# Interface replacements in a minibinder against thioredoxin domain-containing protein 17

The target was thioredoxin domain-containing protein 17 from calyptrate flies, and the binder was a helical miniprotein of 93 residues.

Target sequence: MVRLEYTKGFDGFEKSISQLAQNNAKLFVYFTGEKDDKGVSWCPDCNVAGPKVEAAVKEFAGDDATFLTVDVGNRPFWKDMKNPFREDSRLKLMVIPTLIRWKTVIRLEGDQCEKPDLLEMFFNED

Starting binder: HEELRELLEALEKMKREIEEDIATIASSSDEVFRKKARRIMAHHALIEVLLEQAIKYEKNPVYRKYLEELLRMARNAKKLHRDLIEEERRKRQ

Structure prediction before any mutation:
């Protein structure tokens, strides 16, 4: 079973990534918008992608991998073009949802995160 | 540049995996054929996505034109492999 991790906000992201990346294990990072108490995100694309990403993680991610969900916060925060997620040189995050294989060039953005063939290759690529 | 080099290495690896699957797909059992066909097309899908992202963010016009040429080649290869897979599928029905 893949290790599932969750964090919220940029400070949480930095703390999580500094701890998780030290093991040289596969690390998948998923950026998504804040959900309300009914589990619904203000980000419509995130609501479409979320269930499909969760299914692909369960089916294709290996026991030696970690899947980190990063809640980027509310809509006003995300729409601020100066927010730290958008400015981070490692991320240069332009859209959510976004999936990144940490320390590689492989990433999926926006509606790519809901495509089953892309998700299979994203999690299962050797 | 470092990011471009890493991209090209990832693309070359996926290309080799596609080529290996293509070379052996016609002699495969029906179950293995279906797995290889799906894997080939999924690799092509990821290759296109990565090239489209690279083109979108590349500011150097010489590198961008090179990436656009790679994308055209990748799309042509995808079409050829899809046609080959469909012809092989018809033989097995």
């Amino acid at each position: 079973m893949v290790r599932l991790e969750y964090t919220k906000g940029f400070d949480g992201f930095e703390k999580s990534i500094s701890q998780l990346a030290q093991n040289n294990a596969k690390l998948f990072v998923y950026f998504t918008g804040e959900k309300d108490d009914k589990g619904v995100s203000w980000c419509p694309d995130c609501n479409v992608a979320g269930p499909k990403v969760e299914a692909a993680v369960k089916e294709f991610a290996g026991d030696d991998a970690t899947f980190l969900t990063v809640d980027v916060g509310n809509r006003p925060f995300w729409k601020d073009m100066k927010n730290p997620f958008r400015e981070d040189s490692r991320l240069k995050l332009m859209v959510i949802p976004t999936l990144i294989r940490w320390k590689t060039v492989i990433r999926l953005e926006g509606d790519q995160c809901e495509k089953p063939d892309l998700l299979e290759m994203f999690f299962n690529e050797d | 540049h470092e990011e471009l080099r890493e991209l090209l290495e990832a693309l070359e690896k996926m290309k080799r995996e596609i080529e290996e699957d293509i070379a052996t797909i016609a002699s495969s059992s029906d179950e293995v054929f279906r797995k290889k066909a799906r894997r080939i097309m999924a690799h092509h899908a990821l290759i296109e996505v990565l090239l489209e992202q690279a083109i979108k963010y590349e500011k150097n016009p010489v590198y961008r034109k090179y990436l656009e040429e790679l994308l055209r080649m990748a799309r042509n290869a995808k079409k050829l492999h899809r046609d080959l897979i469909e012809e092989e599928r018809r033989k097995r029905q």

The site lay near the target's C-terminus, where loop, strand and helix presented hydrophobic side chains (Val105, Ile106, Leu118, Met121) among acidic ones (Glu109, Asp117, Glu120, Glu125, Asp126). The starting binder engaged it mainly through helix 2. All structures and binding outcomes described here were computed, and none was measured experimentally.

Each candidate was built from, and compared with, the best design so far, termed the baseline. Replacements always refer to the binder.

## Glu17→Lys and Lys56→Arg

When Glu17→Lys and Lys56→Arg were introduced, the predicted complex was tighter. In helix 1, Glu17 had placed a negative charge beside target Asp126, whereas lysine formed salt bridges with both Asp126 and Glu125. In helix 2, Arg56 paired with target Glu109, where lysine had found no steady partner. Either change could have improved charge complementarity, and both entered the baseline.

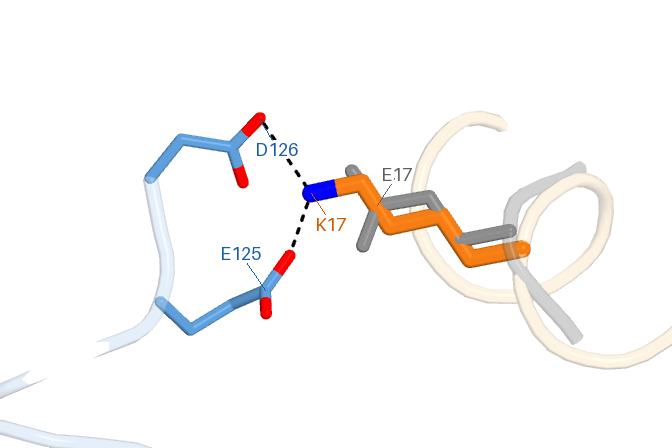
Glu17→Lys near target Glu125 and Asp126, with the old side chain gray, the new one orange and target residues blue. In every panel, a dashed line is a polar contact in that particular model; the text follows the consensus of the predictions, so the two can differ.

## Lys13→Asn and Arg56→Glu

Lys13→Asn with Arg56→Glu appeared detrimental to predicted binding. Lys13, in helix 1, had formed a salt bridge with target Asp126, as had Arg56 with target Glu109. Neither new residue held a steady contact, consistent with a need for positive charge opposite these acids. The baseline was retained.

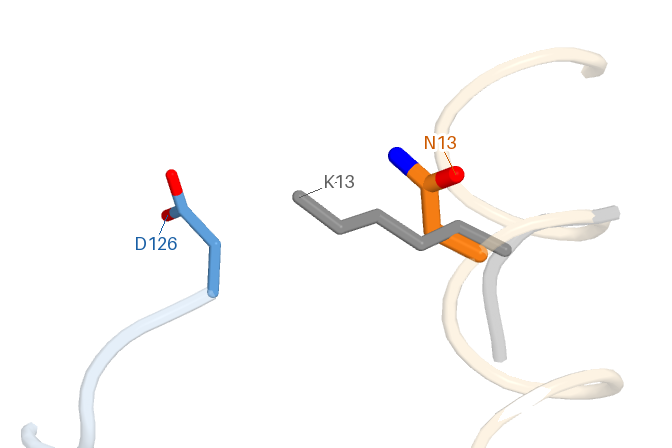
Lys13→Asn shown with target Asp126.

## Lys13→Arg and Ala42→Tyr

Introducing Lys13→Arg and Ala42→Tyr brought a large decline in predicted binding, and both were discarded. The binder could not be placed reliably, so its new contacts were unknown. Ala42 had rested against target Asp117 and Met121 from helix 2. Since arginine preserved the charge at position 13, crowding by the tyrosine ring was a plausible, though unisolated, cause.

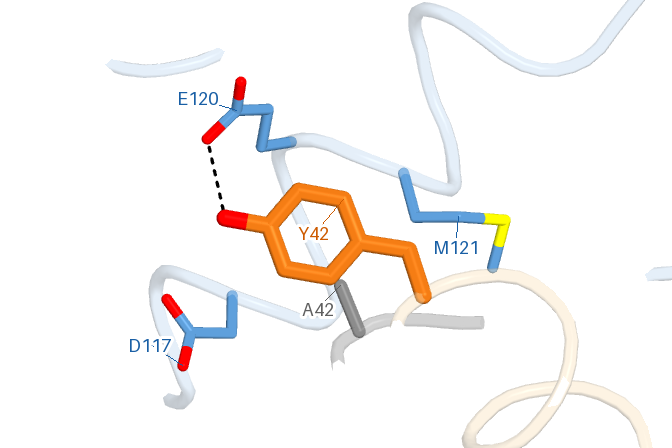
Ala42→Tyr with target Asp117, Glu120 and Met121.

## Leu7→Gly and Lys13→His

According to the prediction, the variant with Leu7→Gly and Lys13→His bound far worse than the baseline, which was kept. No dependable arrangement of the complex emerged. Leu7 had only grazed target Val105, but glycine may have destabilized helix 1, while histidine, usually uncharged, would be a poor substitute in the salt bridge to target Asp126.

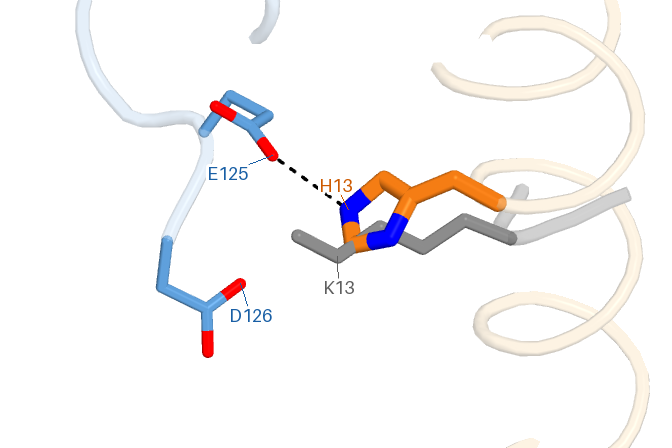
Lys13→His with target Glu125 and Asp126.

## Ala42→Arg and His43→Tyr

With Ala42→Arg and His43→Tyr in helix 2, the modelled complex was weaker. Arg42 gained salt bridges to target Asp117 and Glu120, but Tyr43 lacked the histidine's hydrogen bond to target Glu125, and binder Lys13 and Lys17 lost packing contacts. The new ion pairs apparently did not offset these losses, and the candidate was set aside.

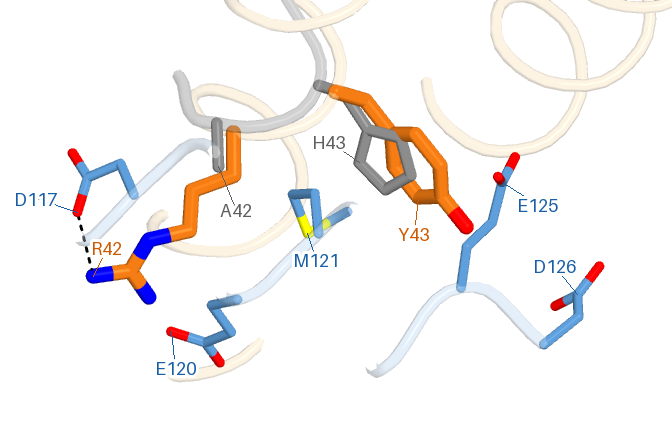
Ala42→Arg and His43→Tyr with target Asp117, Glu120, Met121, Glu125 and Asp126.

## Leu7→Val and Arg56→Phe

Leu7→Val with Arg56→Phe appeared unfavorable for computed binding and was not adopted. Val7 made fuller contact with target Val105, while binder Leu50 shifted from target Ile106 to Val105. Phe56 gave up the salt bridge to target Glu109 and merely brushed target Met94, a loss that may have outweighed the added packing.

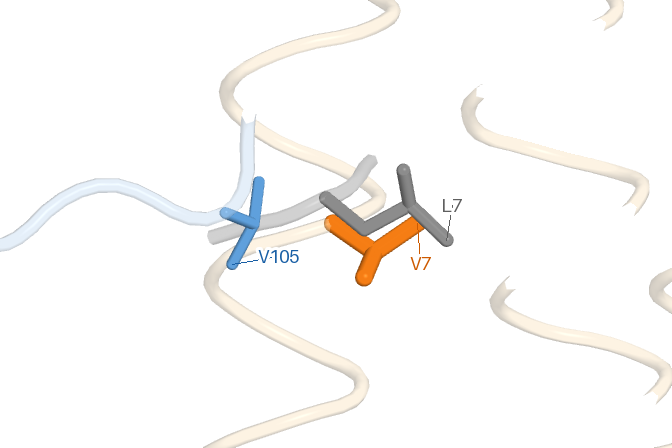
Leu7→Val beside target Val105.

## Lys17→Glu and Glu86→Arg

Introducing Lys17→Glu and Glu86→Arg lowered predicted binding, leaving the baseline unchanged. Position 86, in helix 3, had no steady target contact with either side chain. The reversion at position 17 was the likelier cause, as it removed the salt bridges to target Glu125 and Asp126 and returned a negative charge to their vicinity.

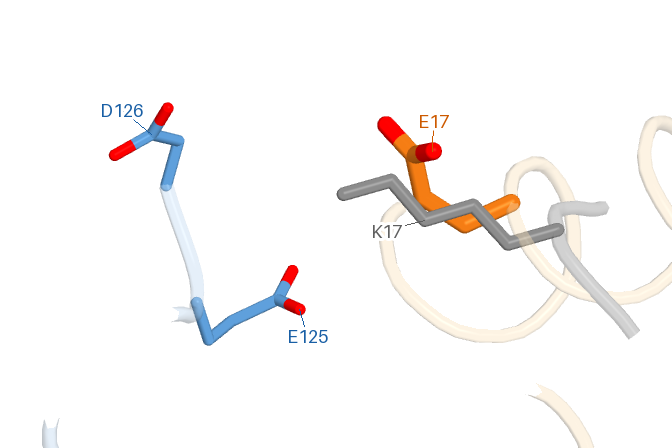
Lys17→Glu with target Glu125 and Asp126.

## Leu46→Arg

The Leu46→Arg variant was predicted to bind far worse than the baseline and was dropped. Leu46, in helix 2, had lightly touched target Leu108, Leu118 and Met121. The variant's own contacts were uncertain, but a long, charged side chain would probably be costly to bury among these nonpolar residues. Light contact evidently did not mean that a position was free to vary.

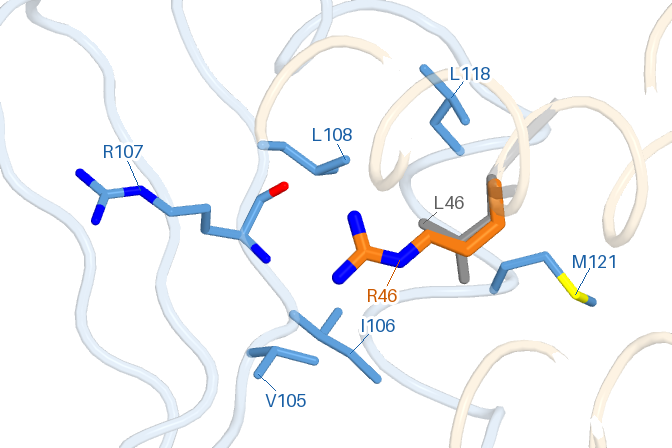
Leu46→Arg, overlaid on the baseline's pose, with target Val105, Ile106, Arg107, Leu108, Leu118 and Met121.

## Glu6→Gln and Ala42→Ile

When Glu6→Gln and Ala42→Ile were introduced, the computed complex was weaker, and neither was kept. Position 6 still skimmed target Val105, and Ile42 retained the alanine's partners, but binder Lys17 lost its salt bridge to target Asp126. The branched isoleucine may have displaced the binder slightly, although the contacts did not establish this.

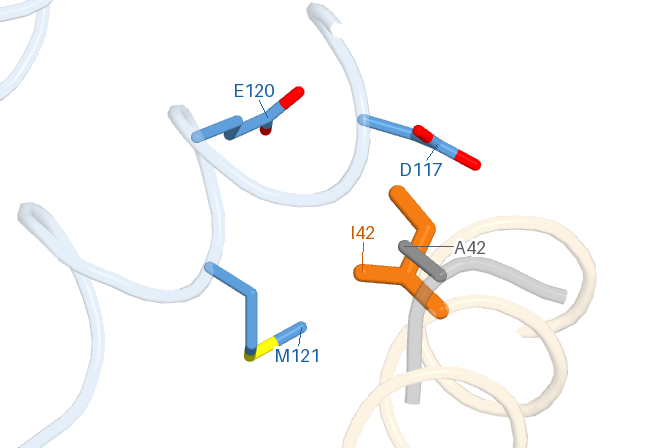
Ala42→Ile with target Asp117, Glu120 and Met121.

## Arg56→Lys and Tyr57→Phe

Arg56→Lys with Tyr57→Phe appeared detrimental in the prediction, so the baseline stood. Both original residues had engaged target Glu109, by salt bridge and hydrogen bond respectively, and Tyr57 had also leaned on target Met94. Neither replacement maintained a contact, suggesting that the guanidinium and hydroxyl groups helped secure this end of helix 2.

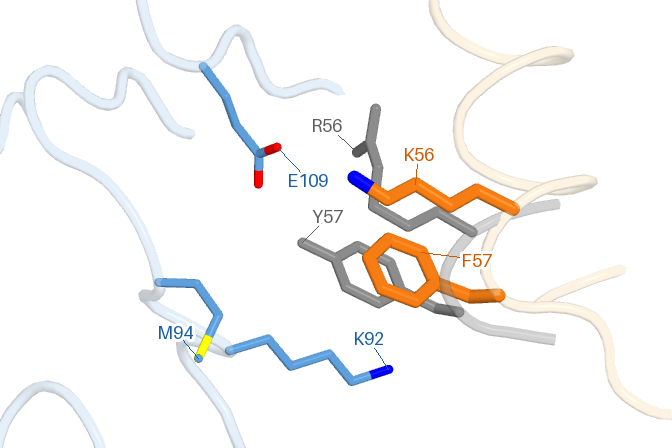
Tyr57→Phe and Arg56→Lys with target Lys92, Met94 and Glu109.

## Ala42→Pro and Leu50→Ile

Introducing Ala42→Pro and Leu50→Ile produced a steep fall in predicted binding, with no trustworthy placement of the binder. Proline lacks a backbone amide hydrogen and could have distorted helix 2. Isoleucine, which branches nearer the backbone than leucine, may also have disturbed packing against target Ile106. Neither was carried forward.

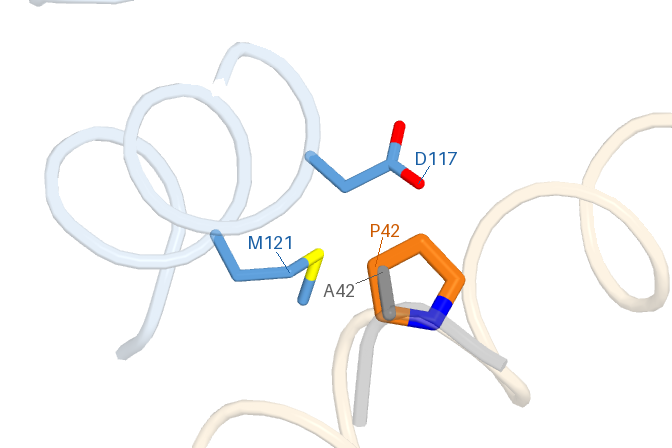
Ala42→Pro with target Asp117 and Met121.

## Leu46→Ala and Leu50→Ile

According to the prediction, the candidate carrying Leu46→Ala and Leu50→Ile bound far worse than the baseline, and it was rejected. Its position on the target was unresolved. Alanine may have left a gap beside target Leu108, Leu118 and Met121, but Leu50→Ile was never examined alone and could have contributed here as in the preceding candidate.

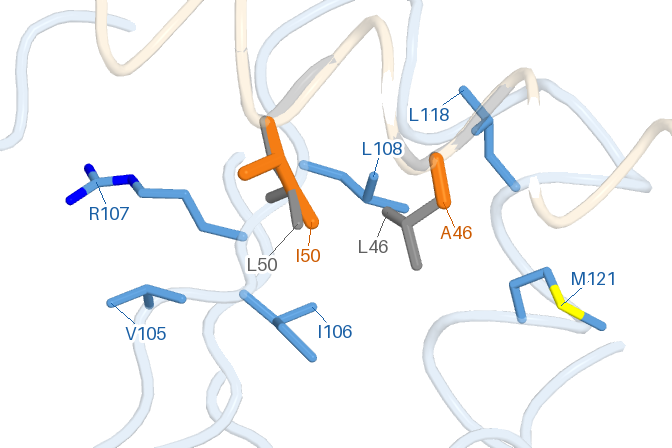
Leu46→Ala and Leu50→Ile, overlaid on the baseline's pose, with target Val105, Ile106, Arg107, Leu108, Leu118 and Met121.

## His43→Arg

When His43→Arg was introduced, the predicted complex was much tighter. Histidine had packed against target Met121 and hydrogen-bonded to target Glu125. Arginine kept the Met121 contact and formed a salt bridge with Glu125, probably because its aliphatic stem and charged tip suited these adjacent nonpolar and acidic partners. The gain belonged to this replacement alone, which joined the baseline.

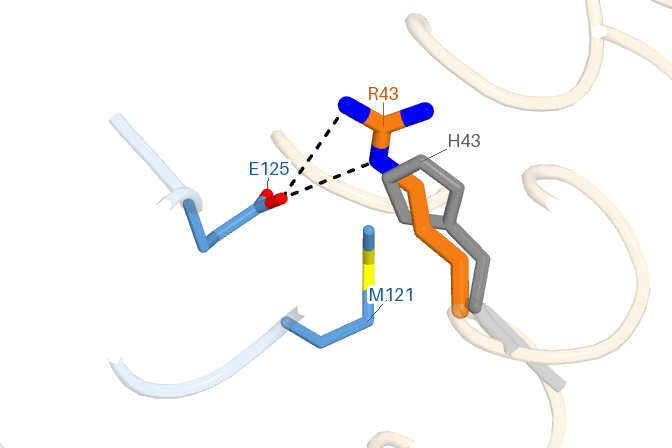
His43→Arg with target Met121 and Glu125.

## Leu7→Met and Ala42→Val

Leu7→Met with Ala42→Val appeared strongly detrimental to modelled binding and was discarded. Position 7 still met target Val105, and position 42 still met target Asp117 and Met121, so the contacts did not explain the result. Every candidate that replaced Ala42 had fared worse, however, consistent with a preference for a small, helix-favoring residue.

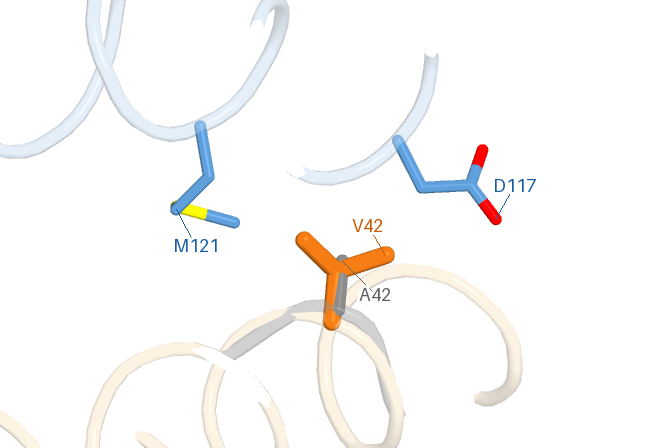
Ala42→Val with target Asp117 and Met121.

## Glu6→Met and Arg39→Leu

Introducing Glu6→Met and Arg39→Leu improved predicted binding, and both passed into the baseline. Glutamate had scarcely reached target Val105, whereas the flexible, nonpolar methionine settled against both Thr104 and Val105 of that loop. Position 39 remained marginal, with leucine grazing target Glu120 and Met121. The contacts pointed toward Met6, although the two effects were not separated.

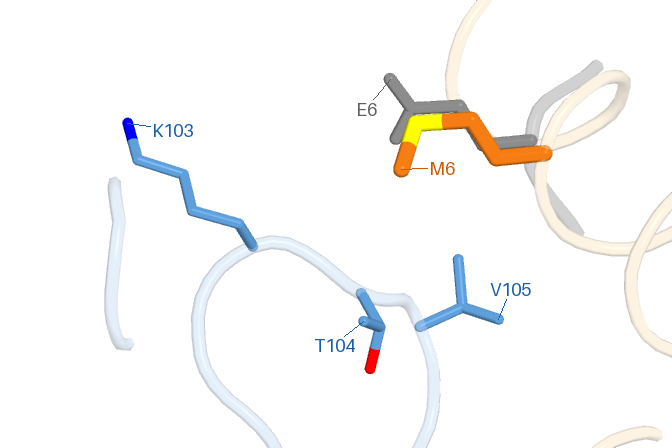
Glu6→Met with target Lys103, Thr104 and Val105.

## Glu3→Tyr and Ala10→Gln

The variant with Glu3→Tyr and Ala10→Gln was predicted to bind better than the baseline and succeeded it. Position 3 exchanged a salt bridge to target Lys92 for packing against target Val105. Gln10 extended beyond the alanine to lie against target Val105 and Ile106 and to hydrogen-bond with the backbone of target Asp126. Together they probably seated helix 1 more fully on the loop.

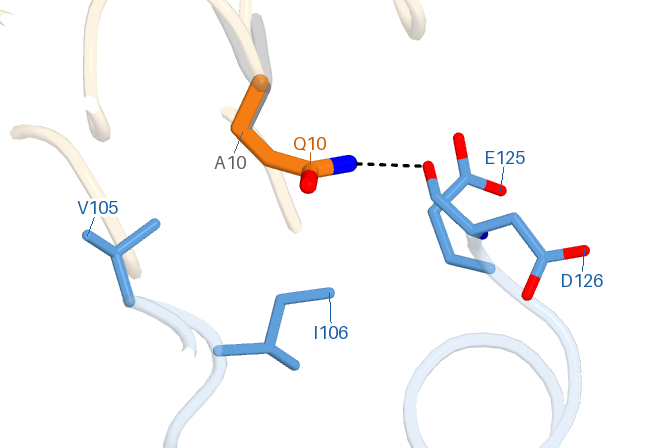
Ala10→Gln with target Val105, Ile106, Glu125 and Asp126.

## Arg43→Phe and Ala45→Ser

With Arg43→Phe and Ala45→Ser, the computed complex was weaker, and the baseline was retained. Phenylalanine preserved contact with target Met121 but lost both packing and the salt bridge with target Glu125. Ser45, like alanine, only brushed target Leu118, so the missing charge at position 43 was the more probable explanation.

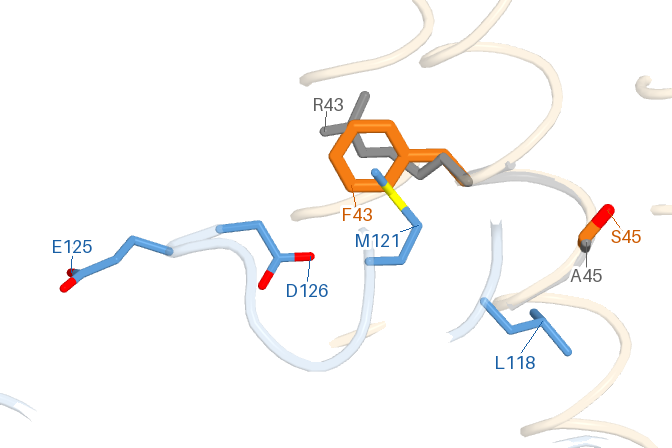
Arg43→Phe and Ala45→Ser with target Leu118, Met121, Glu125 and Asp126.

## Val49→Ala and Leu50→Met

Val49→Ala with Leu50→Met appeared severely detrimental to predicted binding and was not kept. Val49 had nestled against target Gln112 and Leu118, whereas alanine retained only a faint contact with Gln112. Met50 reached target Val105 as well as Ile106, but binder Met6 lost its packing with target Thr104. A cavity at position 49, crowding at position 50, or both could have been responsible.

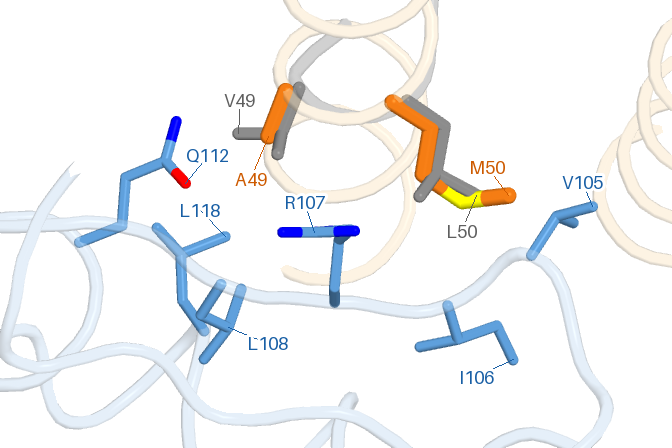
Leu50→Met and Val49→Ala with target Val105, Ile106, Arg107, Leu108, Gln112 and Leu118.

## The final design

The best design combined Glu3→Tyr, Glu6→Met, Ala10→Gln, Glu17→Lys, Arg39→Leu, His43→Arg and Lys56→Arg. It was predicted to bind far better than the starting binder, and its interface was modelled with confidence.

Final binder: HEYLRMLLEQLEKMKRKIEEDIATIASSSDEVFRKKARLIMARHALIEVLLEQAIRYEKNPVYRKYLEELLRMARNAKKLHRDLIEEERRKRQ

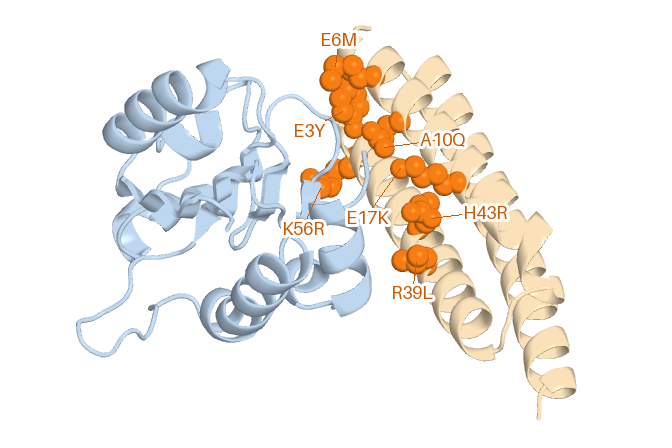
The final complex, with the target pale blue, the binder pale orange and side chains that differ from the start as orange spheres.

## What the target wants from a binder

The predictions favored a closely fitted nonpolar center on binder helix 2: small Ala42 against target Asp117 and Met121, Leu46 against target Met121, Val49 against target Gln112 and Leu118, and Leu50 against target Ile106. On helix 1, they favored Tyr3, Met6, Leu7 and Gln10 gathered around target Val105.

Around this center, they favored positive charge opposite the target's acids. Binder Arg43, which met target Met121 and Glu125, had the clearest support. Binder Lys17, Arg38 and Arg56 paired with target Glu125, Glu120 and Glu109, respectively, while binder Gln53 and Tyr57 supplied hydrogen bonds to the target's strand. Arg38 and Gln53 were never varied.

The predictions disfavored arginine at position 46, larger residues or proline at 42, smaller residues at 46 or 49, and replacement of Leu50. They also disfavored losing positive charge at 17, 43 or 56, removing the Tyr57 hydroxyl, or replacing Lys13, although Lys13 was not among the final contacts. Only Leu46→Arg and His43→Arg were examined alone, so the other preferences remained inferences from paired replacements.